How does an antibody grip a surface where positive charge sits right beside greasy aromatic rings? Arginine wants acids and hydrogen-bond partners, while the rings want close nonpolar company. That is the problem posed by this site on a bacterial RelE/ParE family toxin, from a type II toxin-antitoxin system. Every structure and outcome here is a model's prediction of the interface, and none is a laboratory measurement.

The target: MRVVRYHPEAREEFLRQVAWYAGFSTRLAERYDRAVRKAEVQAAEAPEQWPPYSFRTRRIIDRTFKFSLVYFHNENEIYVVALAPMQRKPAYWKARLSDG

The starting antibody Fv: VH: EVQLQESGPSLVKPSQTLSLTCSVTGDSKTRGIWSWIRKFPGNKLEYMGYIIFETMTNYHPSLKSRISITRDTSKNQYYLQLNSVTTEDTATYYCARGNLEYWGQGTSVTVSS VL: DIVLTQSPATLSVTPGDSVSLSCRASQSIEDFLHWYQQKSHESPRLLIKYASTSMSGIPSRFSGSGSGTDFTLSINSVETEDFGMYFCQQEDVQADTFGGGTKLEIK

Folding the sequences together gives this model.
Amino acid sequence: MRVVRYHPEAREEFLRQVAWYAGFSTRLAERYDRAVRKAEVQAAEAPEQWPPYSFRTRRIIDRTFKFSLVYFHNENEIYVVALAPMQRKPAYWKARLSDG
Amino acid sequence: EVQLQESGPSLVKPSQTLSLTCSVTGDSKTRGIWSWIRKFPGNKLEYMGYIIFETMTNYHPSLKSRISITRDTSKNQYYLQLNSVTTEDTATYYCARGNLEYWGQGTSVTVSS
Amino acid sequence: DIVLTQSPATLSVTPGDSVSLSCRASQSIEDFLHWYQQKSHESPRLLIKYASTSMSGIPSRFSGSGSGTDFTLSINSVETEDFGMYFCQQEDVQADTFGGGTKLEIK
């Protein structure tokens, strides 16, 4: 199974969202974490079965917590470029593709 | 403005390794996808592969056993290595950046004895 | 693998004519289709991204349309600088492909 790696800003999105849910309850934050981990496993097991998105990415949508796991892949790894909230503008994460 | 320039040998012998460099100058705030593309005699274009985030590569399936794309961020350079070349690898080679928004001028490579 | 079929292979026109270039995908690619122009002795230039979005600096006479499997690049009132090769390209994470090209030439 492919190794999952996160862009630093995507990891910050995850941590921010975990903290936000934890403000309501620890249990809700744990459910969010499990939803993200489920998306990671789905991408790692069958990366080509999920819809193409812009800039050569694919995305897995979670409708419960309203995020998209936006990723690149190859034979060895999944690289998560965004944990995109559904309410944000499409491709707001494209700045992360620049050297920085 | 972003400028890309390919460099390397114009003639390579069969079975050798083709090594090309893409040098990038100007504003580097374009998208970080770095690609190699080639055009065969007869105007057929082939997308060879890309590198992003310094180590994440994706290659054309027909090339995956003999292609390598690497990056030197400190020199703002990208490299193509194509092993075990044959006359069928004769082409004009282009580097491109920003999901093919910026292309180099191309470098003609002939594979011949 | 996704095959892009461009037609016609050659299109001979007089400056001032309006033309349409076709690109057909072997399976749906939604709007992940791009158009390039390559003039003689030049590198390819991206004209249209995502089927219909014109790149900055591209003359308004160029427009793209279509989705799914059928895509069209339209050139309204061809100018002498427009002659050359036109390629469509689909964006797939594993294997991008280009169409075989349409040569736009003077009649």
């Amino acid at each position: 199974m492919r190794v999952v790696r996160y862009h630093p800003e995507a990891r910050e999105e995850f941590l921010r969202q975990v903290a936000w849910y934890a403000g309501f309850s620890t249990r809700l934050a744990e459910r969010y974490d499990r939803a993200v981990r489920k998306a990671e496993v789905q991408a790692a097991e069958a990366p080509e079965q999920w819809p193409p998105y812009s800039f050569r990415t694919r995305r897995i949508i979670d409708r419960t917590f309203k995020f998209s796991l936006v990723y690149f892949h190859n034979e060895n790894e999944i690289y998560v470029v965004a944990l995109a909230p559904m309410q944000r503008k499409p491709a707001y994460w494209k700045a992360r593709l620049s050297d920085g | 403005e972003v400028q890309l320039q390919e460099s390397g040998p114009s003639l390579v012998k069969p079975s050798q390794t083709l090594s090309l460099t893409c040098s990038v100058t100007g504003d580097s705030k374009t998208r970080g996808i770095w690609s190699w593309i080639r055009k065969f005699p007869g105007n057929k274009l082939e997308y060879m592969g890309y590198i992003i985030f310094e180590t994440m590569t994706n290659y054309h399936p027909s090339l995956k056993s003999r292609i390598s794309i690497t990056r030197d961020t400190s020199k703002n350079q990208y490299y193509l290595q194509l092993n075990s070349v044959t006359t069928e690898d004769t082409a004009t080679y282009y580097c491109a950046r920003g999901n093919l928004e910026y292309w180099g001028q191309g470098t003609s490579v002939t594979v011949s004895s | 693998d996704i095959v892009l079929t461009q037609s016609p292979a050659t299109l001979s026109v007089t400056p001032g004519d309006s033309v349409s270039l076709s690109c057909r995908a072997s399976q749906s690619i939604e709007d992940f289709l791009h158009w390039y122009q390559q003039k003689s002795h030049e590198s390819p230039r991206l004209l249209i991204k995502y089927a219909s979005t014109s790149m900055s600096g591209i003359p308004s006479r160029f427009s793209g349309s279509g989705s799914g499997t059928d895509f069209t690049l339209s050139i309204n009132s061809v100018e002498t600088e427009d002659f050359g090769m036109y390629f469509c390209q689909q964006e797939d994470v594993q294997a991008d492909t280009f169409g075989g090209g349409t040569k736009l030439e003077i009649k």

Numbering is sequential along each chain, and antibody residues are labelled heavy-chain or light-chain. At the outset, both chains surround a target loop carrying Phe55 and Arg56, while heavy-chain CDR-H2 lies against strand residues Phe72 and Tyr79. Each mutant is compared with the parent sequence, the best design so far, which stays in place unless a mutant beats it.

The first mutant is heavy-chain p.Phe53Leu/p.Leu100His, and its predicted affinity is far lower. Heavy-chain Phe53 rests against target His7, Phe72, Tyr79 and Leu97, whereas heavy-chain Leu100 only grazes Arg56. Losing the flat ring is the likelier cause, but the mutant cannot be placed reliably enough to show its new contacts.

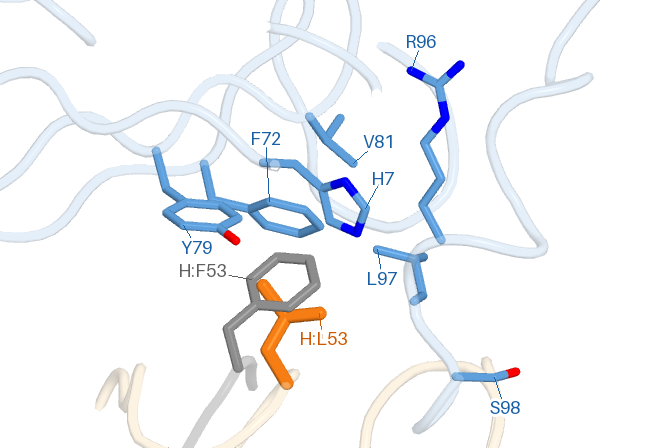
Heavy-chain p.Phe53Leu near target His7, Phe72, Tyr79 and Leu97, with the old side chain gray, the new one orange and target residues blue. Dashes in these pictures mark polar contacts in a single prediction; the discussion ignores those that don't recur across predictions.

Light-chain p.Val93Ser is predicted to bind worse. This CDR-L3 valine nestles against target Arg56, Thr57, Arg58 and His73. Serine is smaller and polar, so it probably gives up packing that this parent relies on, although its own position is uncertain.

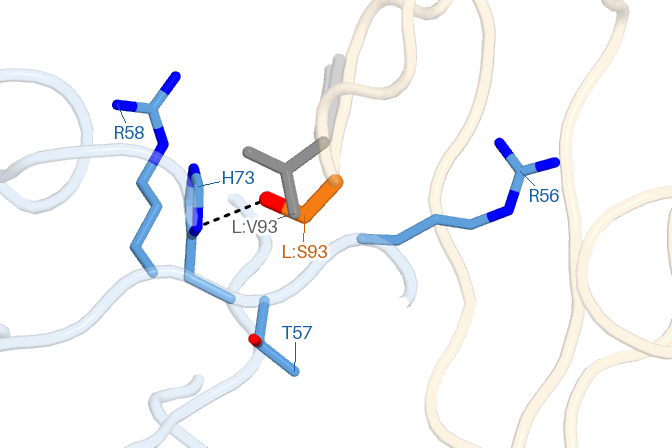
Light-chain p.Val93Ser beside target Arg56, Thr57, Arg58 and His73.

With heavy-chain p.Tyr50Asn/p.Phe53Val/light-chain p.Glu91Asp, the modelled interface deteriorates sharply, leaving no dependable arrangement. Heavy-chain Tyr50 lies against target Arg56, and light-chain Glu91 hydrogen-bonds to the backbone of Phe55 and Arg56. All three replacements are smaller, so lost reach could matter here as well as at the patch under heavy-chain Phe53.

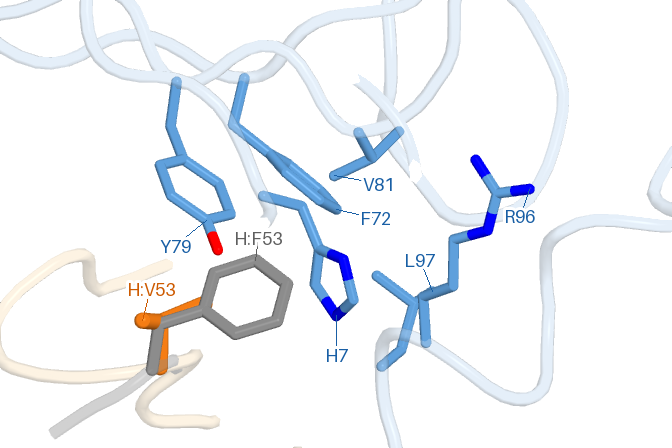
Heavy-chain p.Phe53Val near target His7, Phe72, Tyr79 and Leu97.

Heavy-chain p.Thr55Leu/light-chain p.Phe32Glu/p.Tyr50Asn/p.Asp96Trp is predicted to be severely damaging. Heavy-chain Thr55 only skims target Arg5, but the light chain loses the rings covering Pro52, Tyr53 and Ser54, plus the salt bridge from its Asp96 to Arg56. Any of these losses could explain why no clear binding mode emerges.

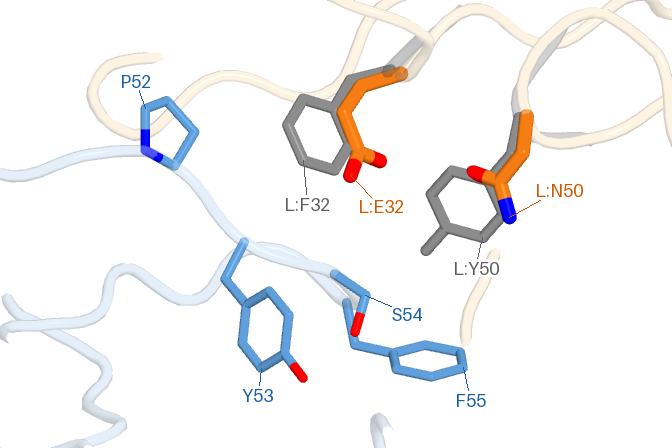
Light-chain p.Phe32Glu/p.Tyr50Asn, overlaid on the parent's pose, near target Pro52, Tyr53, Ser54 and Phe55.

Next comes heavy-chain p.Asn58Gln/light-chain p.Phe32Tyr/p.Val93Ile/p.Asp96Glu, which is predicted to bind far worse. Each mutation keeps similar chemistry but adds bulk. That may misalign heavy-chain Asn58's hydrogen bond to the target His73 backbone, or the salt bridge to Arg56, though the structure is too uncertain to tell.

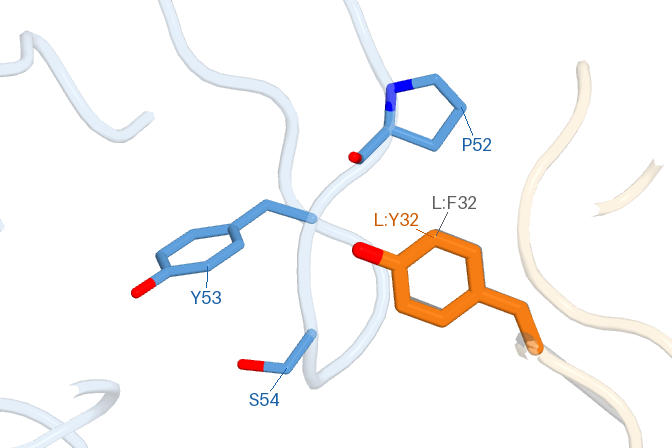
Light-chain p.Phe32Tyr, overlaid on the parent's pose, beside target Pro52, Tyr53 and Ser54.

For heavy-chain p.Phe53His/p.Thr57Gln, predicted affinity is much lower, and the placement is unreliable. Heavy-chain Thr57 bonds to target Asn74 through its backbone, which glutamine could also do. Suspicion therefore falls on histidine, a smaller, more polar ring for a largely hydrophobic patch.

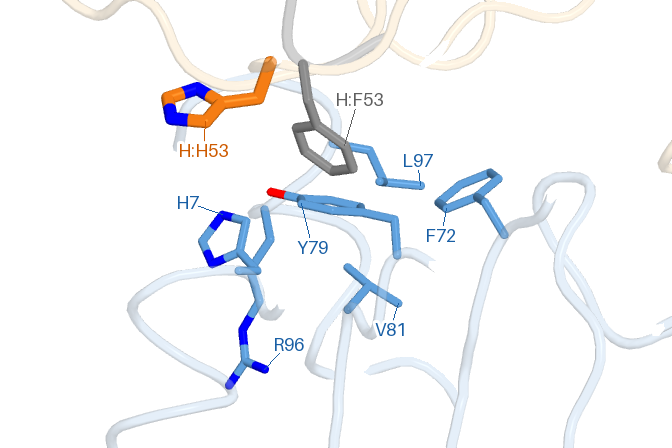
Heavy-chain p.Phe53His near target His7, Phe72, Tyr79 and Leu97.

Light-chain p.Phe32Leu/p.Val93Gly/p.Gln94Leu/p.Asp96Leu makes the modelled interface deteriorate badly. Leucine can reproduce neither light-chain Gln94's hydrogen bond to target Glu48 nor the salt bridge to Arg56, and glycine has no side chain to pack. With a ring also gone and no trustworthy complex, the causes cannot be separated.

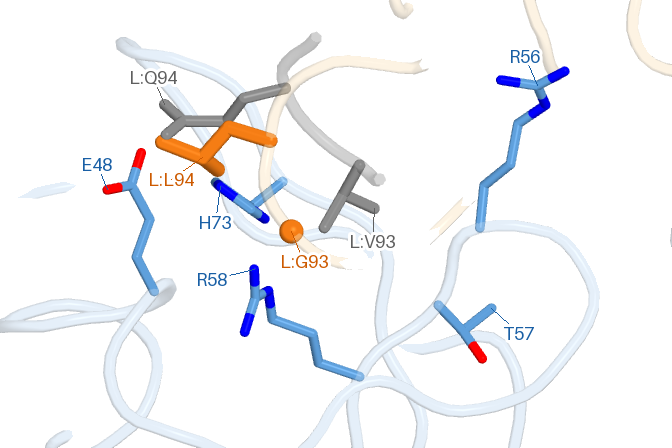
Light-chain p.Val93Gly/p.Gln94Leu, overlaid on the parent's pose, near target Glu48, Arg56, Arg58 and His73.

Light-chain p.Tyr50Phe/p.Glu91Asp is predicted to be highly damaging. Both original residues hydrogen-bond to the backbone of target Phe55. Removing a hydroxyl and shortening an acid may release that loop from both at once, though the mutant's own contacts remain unresolved.

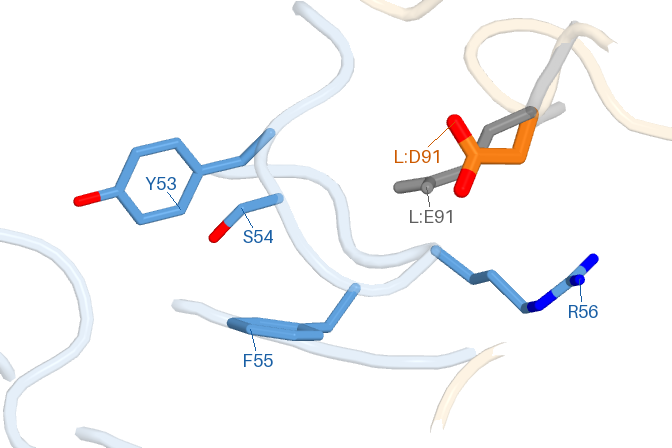
Light-chain p.Glu91Asp, overlaid on the parent's pose, beside target Tyr53, Ser54, Phe55 and Arg56.

Light-chain p.Asp92Ser is predicted to be tolerated, with essentially no change. A salt bridge to target Arg58 gives way to a backbone hydrogen bond. Light-chain Val93 loses most of its packing, while heavy-chain Tyr50 and Lys64 settle against target Phe72 and Glu75. The salt bridge appears dispensable, but the mutation is not kept.

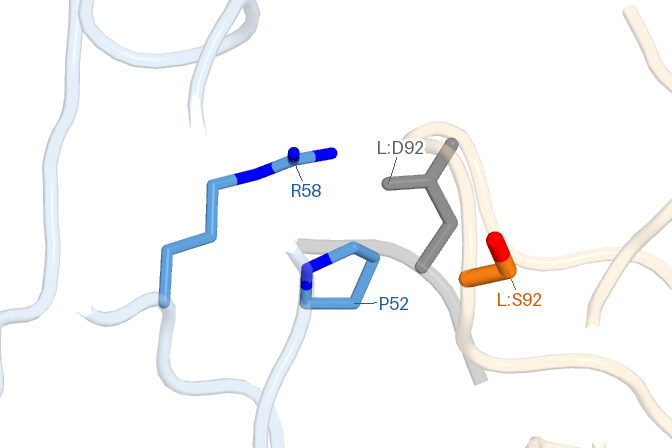
Light-chain p.Asp92Ser near target Pro52 and Arg58.

Heavy-chain p.Tyr50Gly/p.Ile52Leu/p.Asn99Arg/light-chain p.Phe32Met has far lower predicted affinity and no well-defined fit. Target Arg56 loses a neighbouring ring, and its hydrogen-bond partner, heavy-chain Asn99, becomes a potentially repulsive arginine. The side chains touching target Phe72, Pro52 and Tyr53 change shape too.

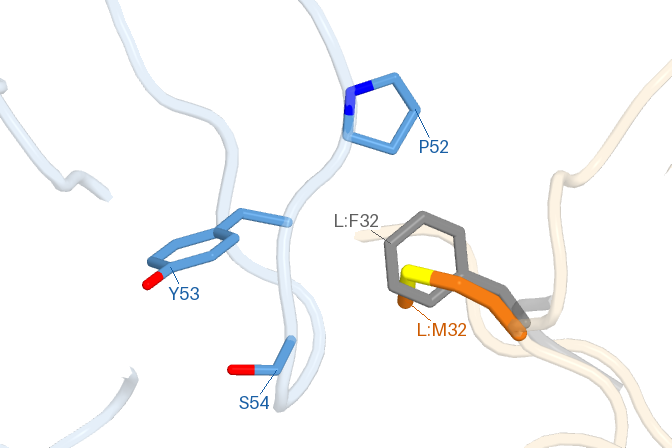
Light-chain p.Phe32Met, overlaid on the parent's pose, beside target Pro52, Tyr53 and Ser54.

The mutant heavy-chain p.Thr30Ser/p.Tyr50Gly/p.Asn58Tyr/light-chain p.Tyr50His is predicted to bind much worse. Heavy-chain Thr30 hardly reaches target Ser98, but the other mutations remove the ring beside Arg56 and replace hydrogen-bond partners of the His73 and Phe55 backbones. Whether the new rings find any partners is unclear.

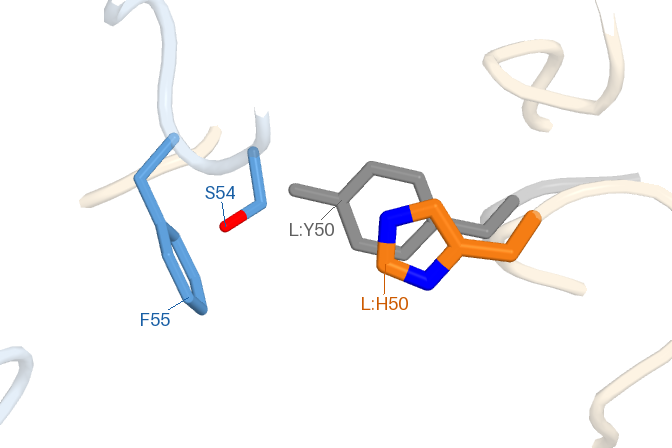
Light-chain p.Tyr50His, overlaid on the parent's pose, beside target Ser54 and Phe55.

Under heavy-chain p.Lys29Tyr/p.Phe53Met/light-chain p.Phe32Leu/p.Val93Ser, the modelled interface deteriorates greatly and becomes ill-defined. Heavy-chain Lys29 has no lasting target contact to lose. However, both phenylalanines give up their flat packing faces, probably compounding a valine mutation that is already unfavorable alone.

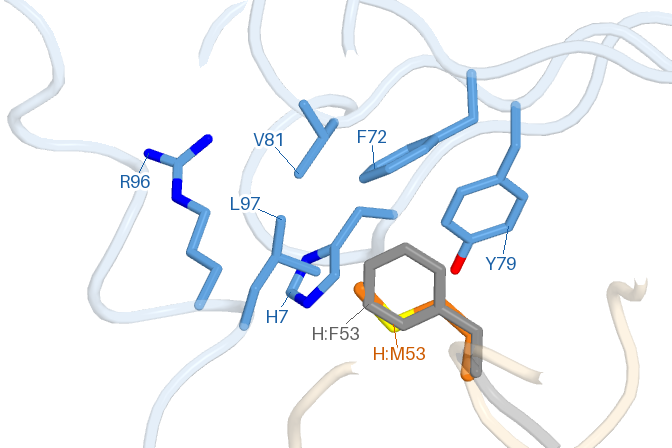
Heavy-chain p.Phe53Met near target His7, Phe72, Tyr79 and Leu97.

Heavy-chain p.Leu100Ile/light-chain p.Tyr50Phe is predicted to bind far worse. Heavy-chain Leu100 is marginal to the interface, which points to the missing tyrosine hydroxyl and its bond to the target Phe55 backbone. Isoleucine could also disturb CDR-H3, and the uncertain structure cannot rule that out.

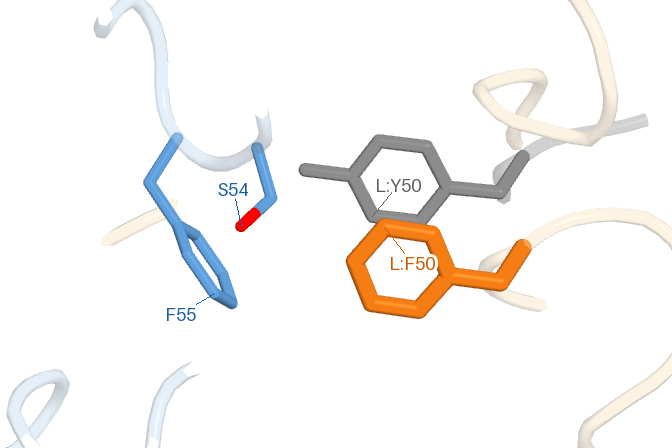
Light-chain p.Tyr50Phe beside target Ser54 and Phe55.

Heavy-chain p.Arg31Thr is predicted to be advantageous. Both old and new CDR-H1 residues merely brush target Leu97 and Ser98, so the contacts do not explain the gain. Removing a positive charge near target Lys94 might help. This mutant becomes the parent sequence.

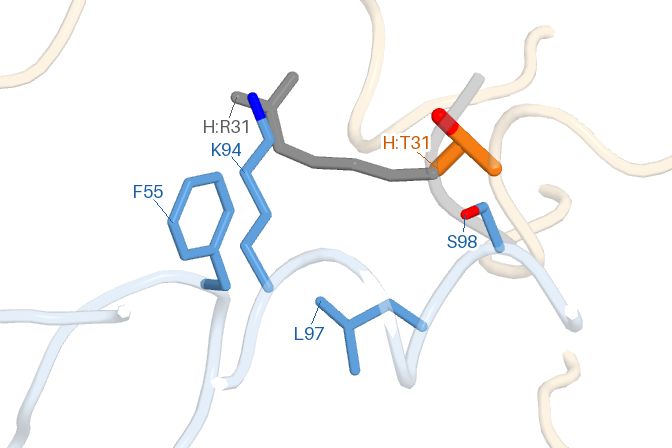
Heavy-chain p.Arg31Thr near target Phe55, Lys94, Leu97 and Ser98.

With heavy-chain p.Ile33Phe/light-chain p.Asp92Ser, predicted affinity is higher. In the current parent, heavy-chain Ile33 only skims the target, whereas phenylalanine presses against Phe55, Arg56 and Phe72. Light-chain Asp96 gains packing with Arg56, while the Arg58 salt bridge and heavy-chain Ile52's contact with Phe72 disappear. Since the serine alone was neutral in the earlier parent, the ring is the likelier contributor. Both mutations carry forward.

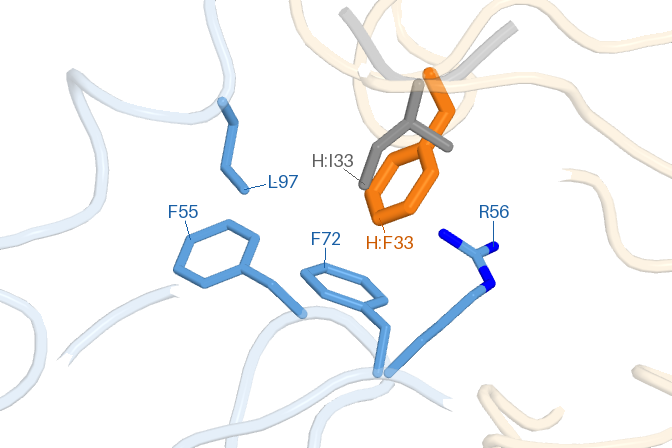
Heavy-chain p.Ile33Phe among target Phe55, Arg56, Phe72 and Leu97.

For heavy-chain p.Met56Phe/light-chain p.Glu30Asp/p.Val93Ser/p.Gln94Asn, the modelled interface improves. Heavy-chain Phe56 covers the same target residues as methionine did, Phe72, His73, Asn74, Glu77 and Tyr79, perhaps more snugly. Light-chain Asp30 stays out of contact, and light-chain Ser93 sheds the valine's packing.

Meanwhile, light-chain Asn94 packs against target His73 and bonds to its backbone, as heavy-chain Asn58 loses that bond. Light-chain Ser92 gains a backbone bond to Arg58, and light-chain Glu91 loses its bond to Phe55. No single mutation can take the credit, but the serine that hurt alone is acceptable in this setting. All four enter the parent sequence.

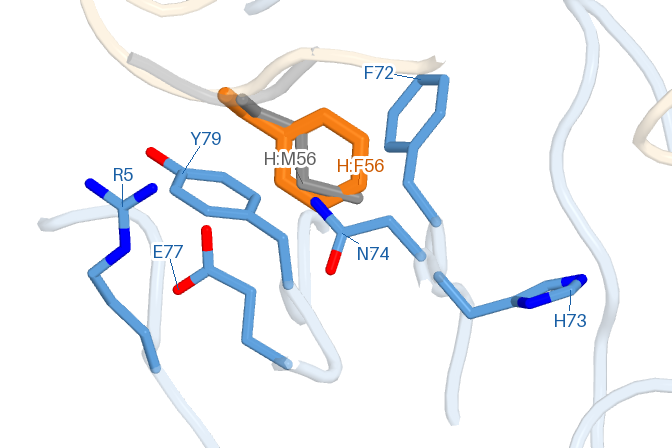
Heavy-chain p.Met56Phe near target Phe72, His73, Asn74, Glu77 and Tyr79.

Heavy-chain p.Trp34Gly/p.Glu101Lys/light-chain p.Ser52Thr is predicted to bind better. None of these positions steadily touches the target, before or after, so the effect is presumably indirect. CDR-H1 contacts shift: heavy-chain Lys29 and Thr31 engage target Ser98, while backbone bonds from heavy-chain Thr30 and Gly32 to Ser98 and Leu97 vanish. Heavy-chain Asn58 also regains its bond to His73. The three mutations are kept.

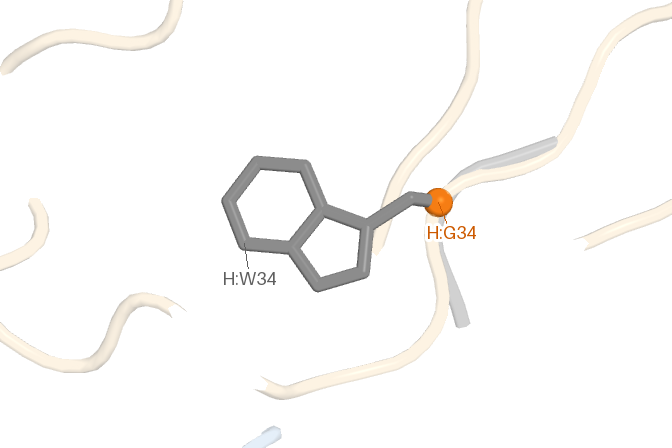
Heavy-chain p.Trp34Gly, with no target residue close enough to be drawn.

That mutant is the best design overall, with a confidently modelled interface and a predicted affinity far above that of the start.

The final sequence: VH: EVQLQESGPSLVKPSQTLSLTCSVTGDSKTTGFGSWIRKFPGNKLEYMGYIIFETFTNYHPSLKSRISITRDTSKNQYYLQLNSVTTEDTATYYCARGNLKYWGQGTSVTVSS VL: DIVLTQSPATLSVTPGDSVSLSCRASQSIDDFLHWYQQKSHESPRLLIKYATTSMSGIPSRFSGSGSGTDFTLSINSVETEDFGMYFCQQESSNADTFGGGTKLEIK

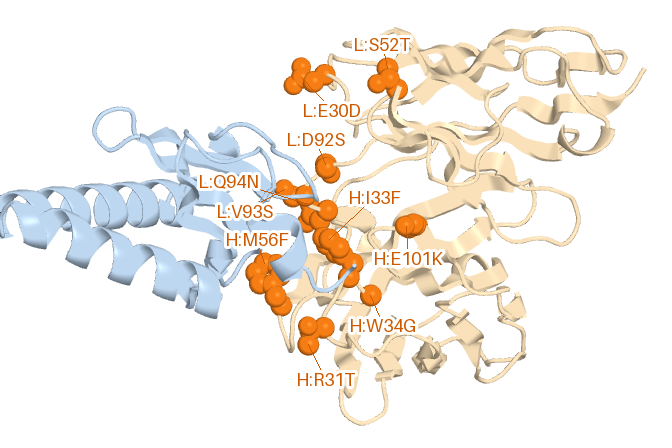
The final complex, with the target pale blue, the antibody pale orange and side chains that differ from the start as orange spheres.

The predictions favor enclosing target Arg56 with mixed chemistry: rings at heavy-chain positions 33, 47 and 50, a hydrogen bond from heavy-chain Asn99, and acids at light-chain Glu91 and Asp96. Along the same target loop, they favor light-chain Phe32 over Pro52 and Tyr53, and light-chain Tyr50, hydroxyl intact, at the Phe55 backbone. On the patch around target Phe72 and Tyr79, they favor phenylalanines at heavy-chain positions 53 and 56, with heavy-chain Asn58 bonding to the His73 backbone nearby. At the edge, threonine is preferred to arginine at heavy-chain position 31, and target Arg58 seems not to need a salt bridge.

The predictions argue against shrinking the contacting rings, changing the length of the acids around target Arg56, or placing positive charge beside it. Most of those warnings come from combined mutations, so they are firmer for the groups than for any one position. Light-chain position 93 depends on context: serine is disfavored alone in the starting design, yet fits within the final one.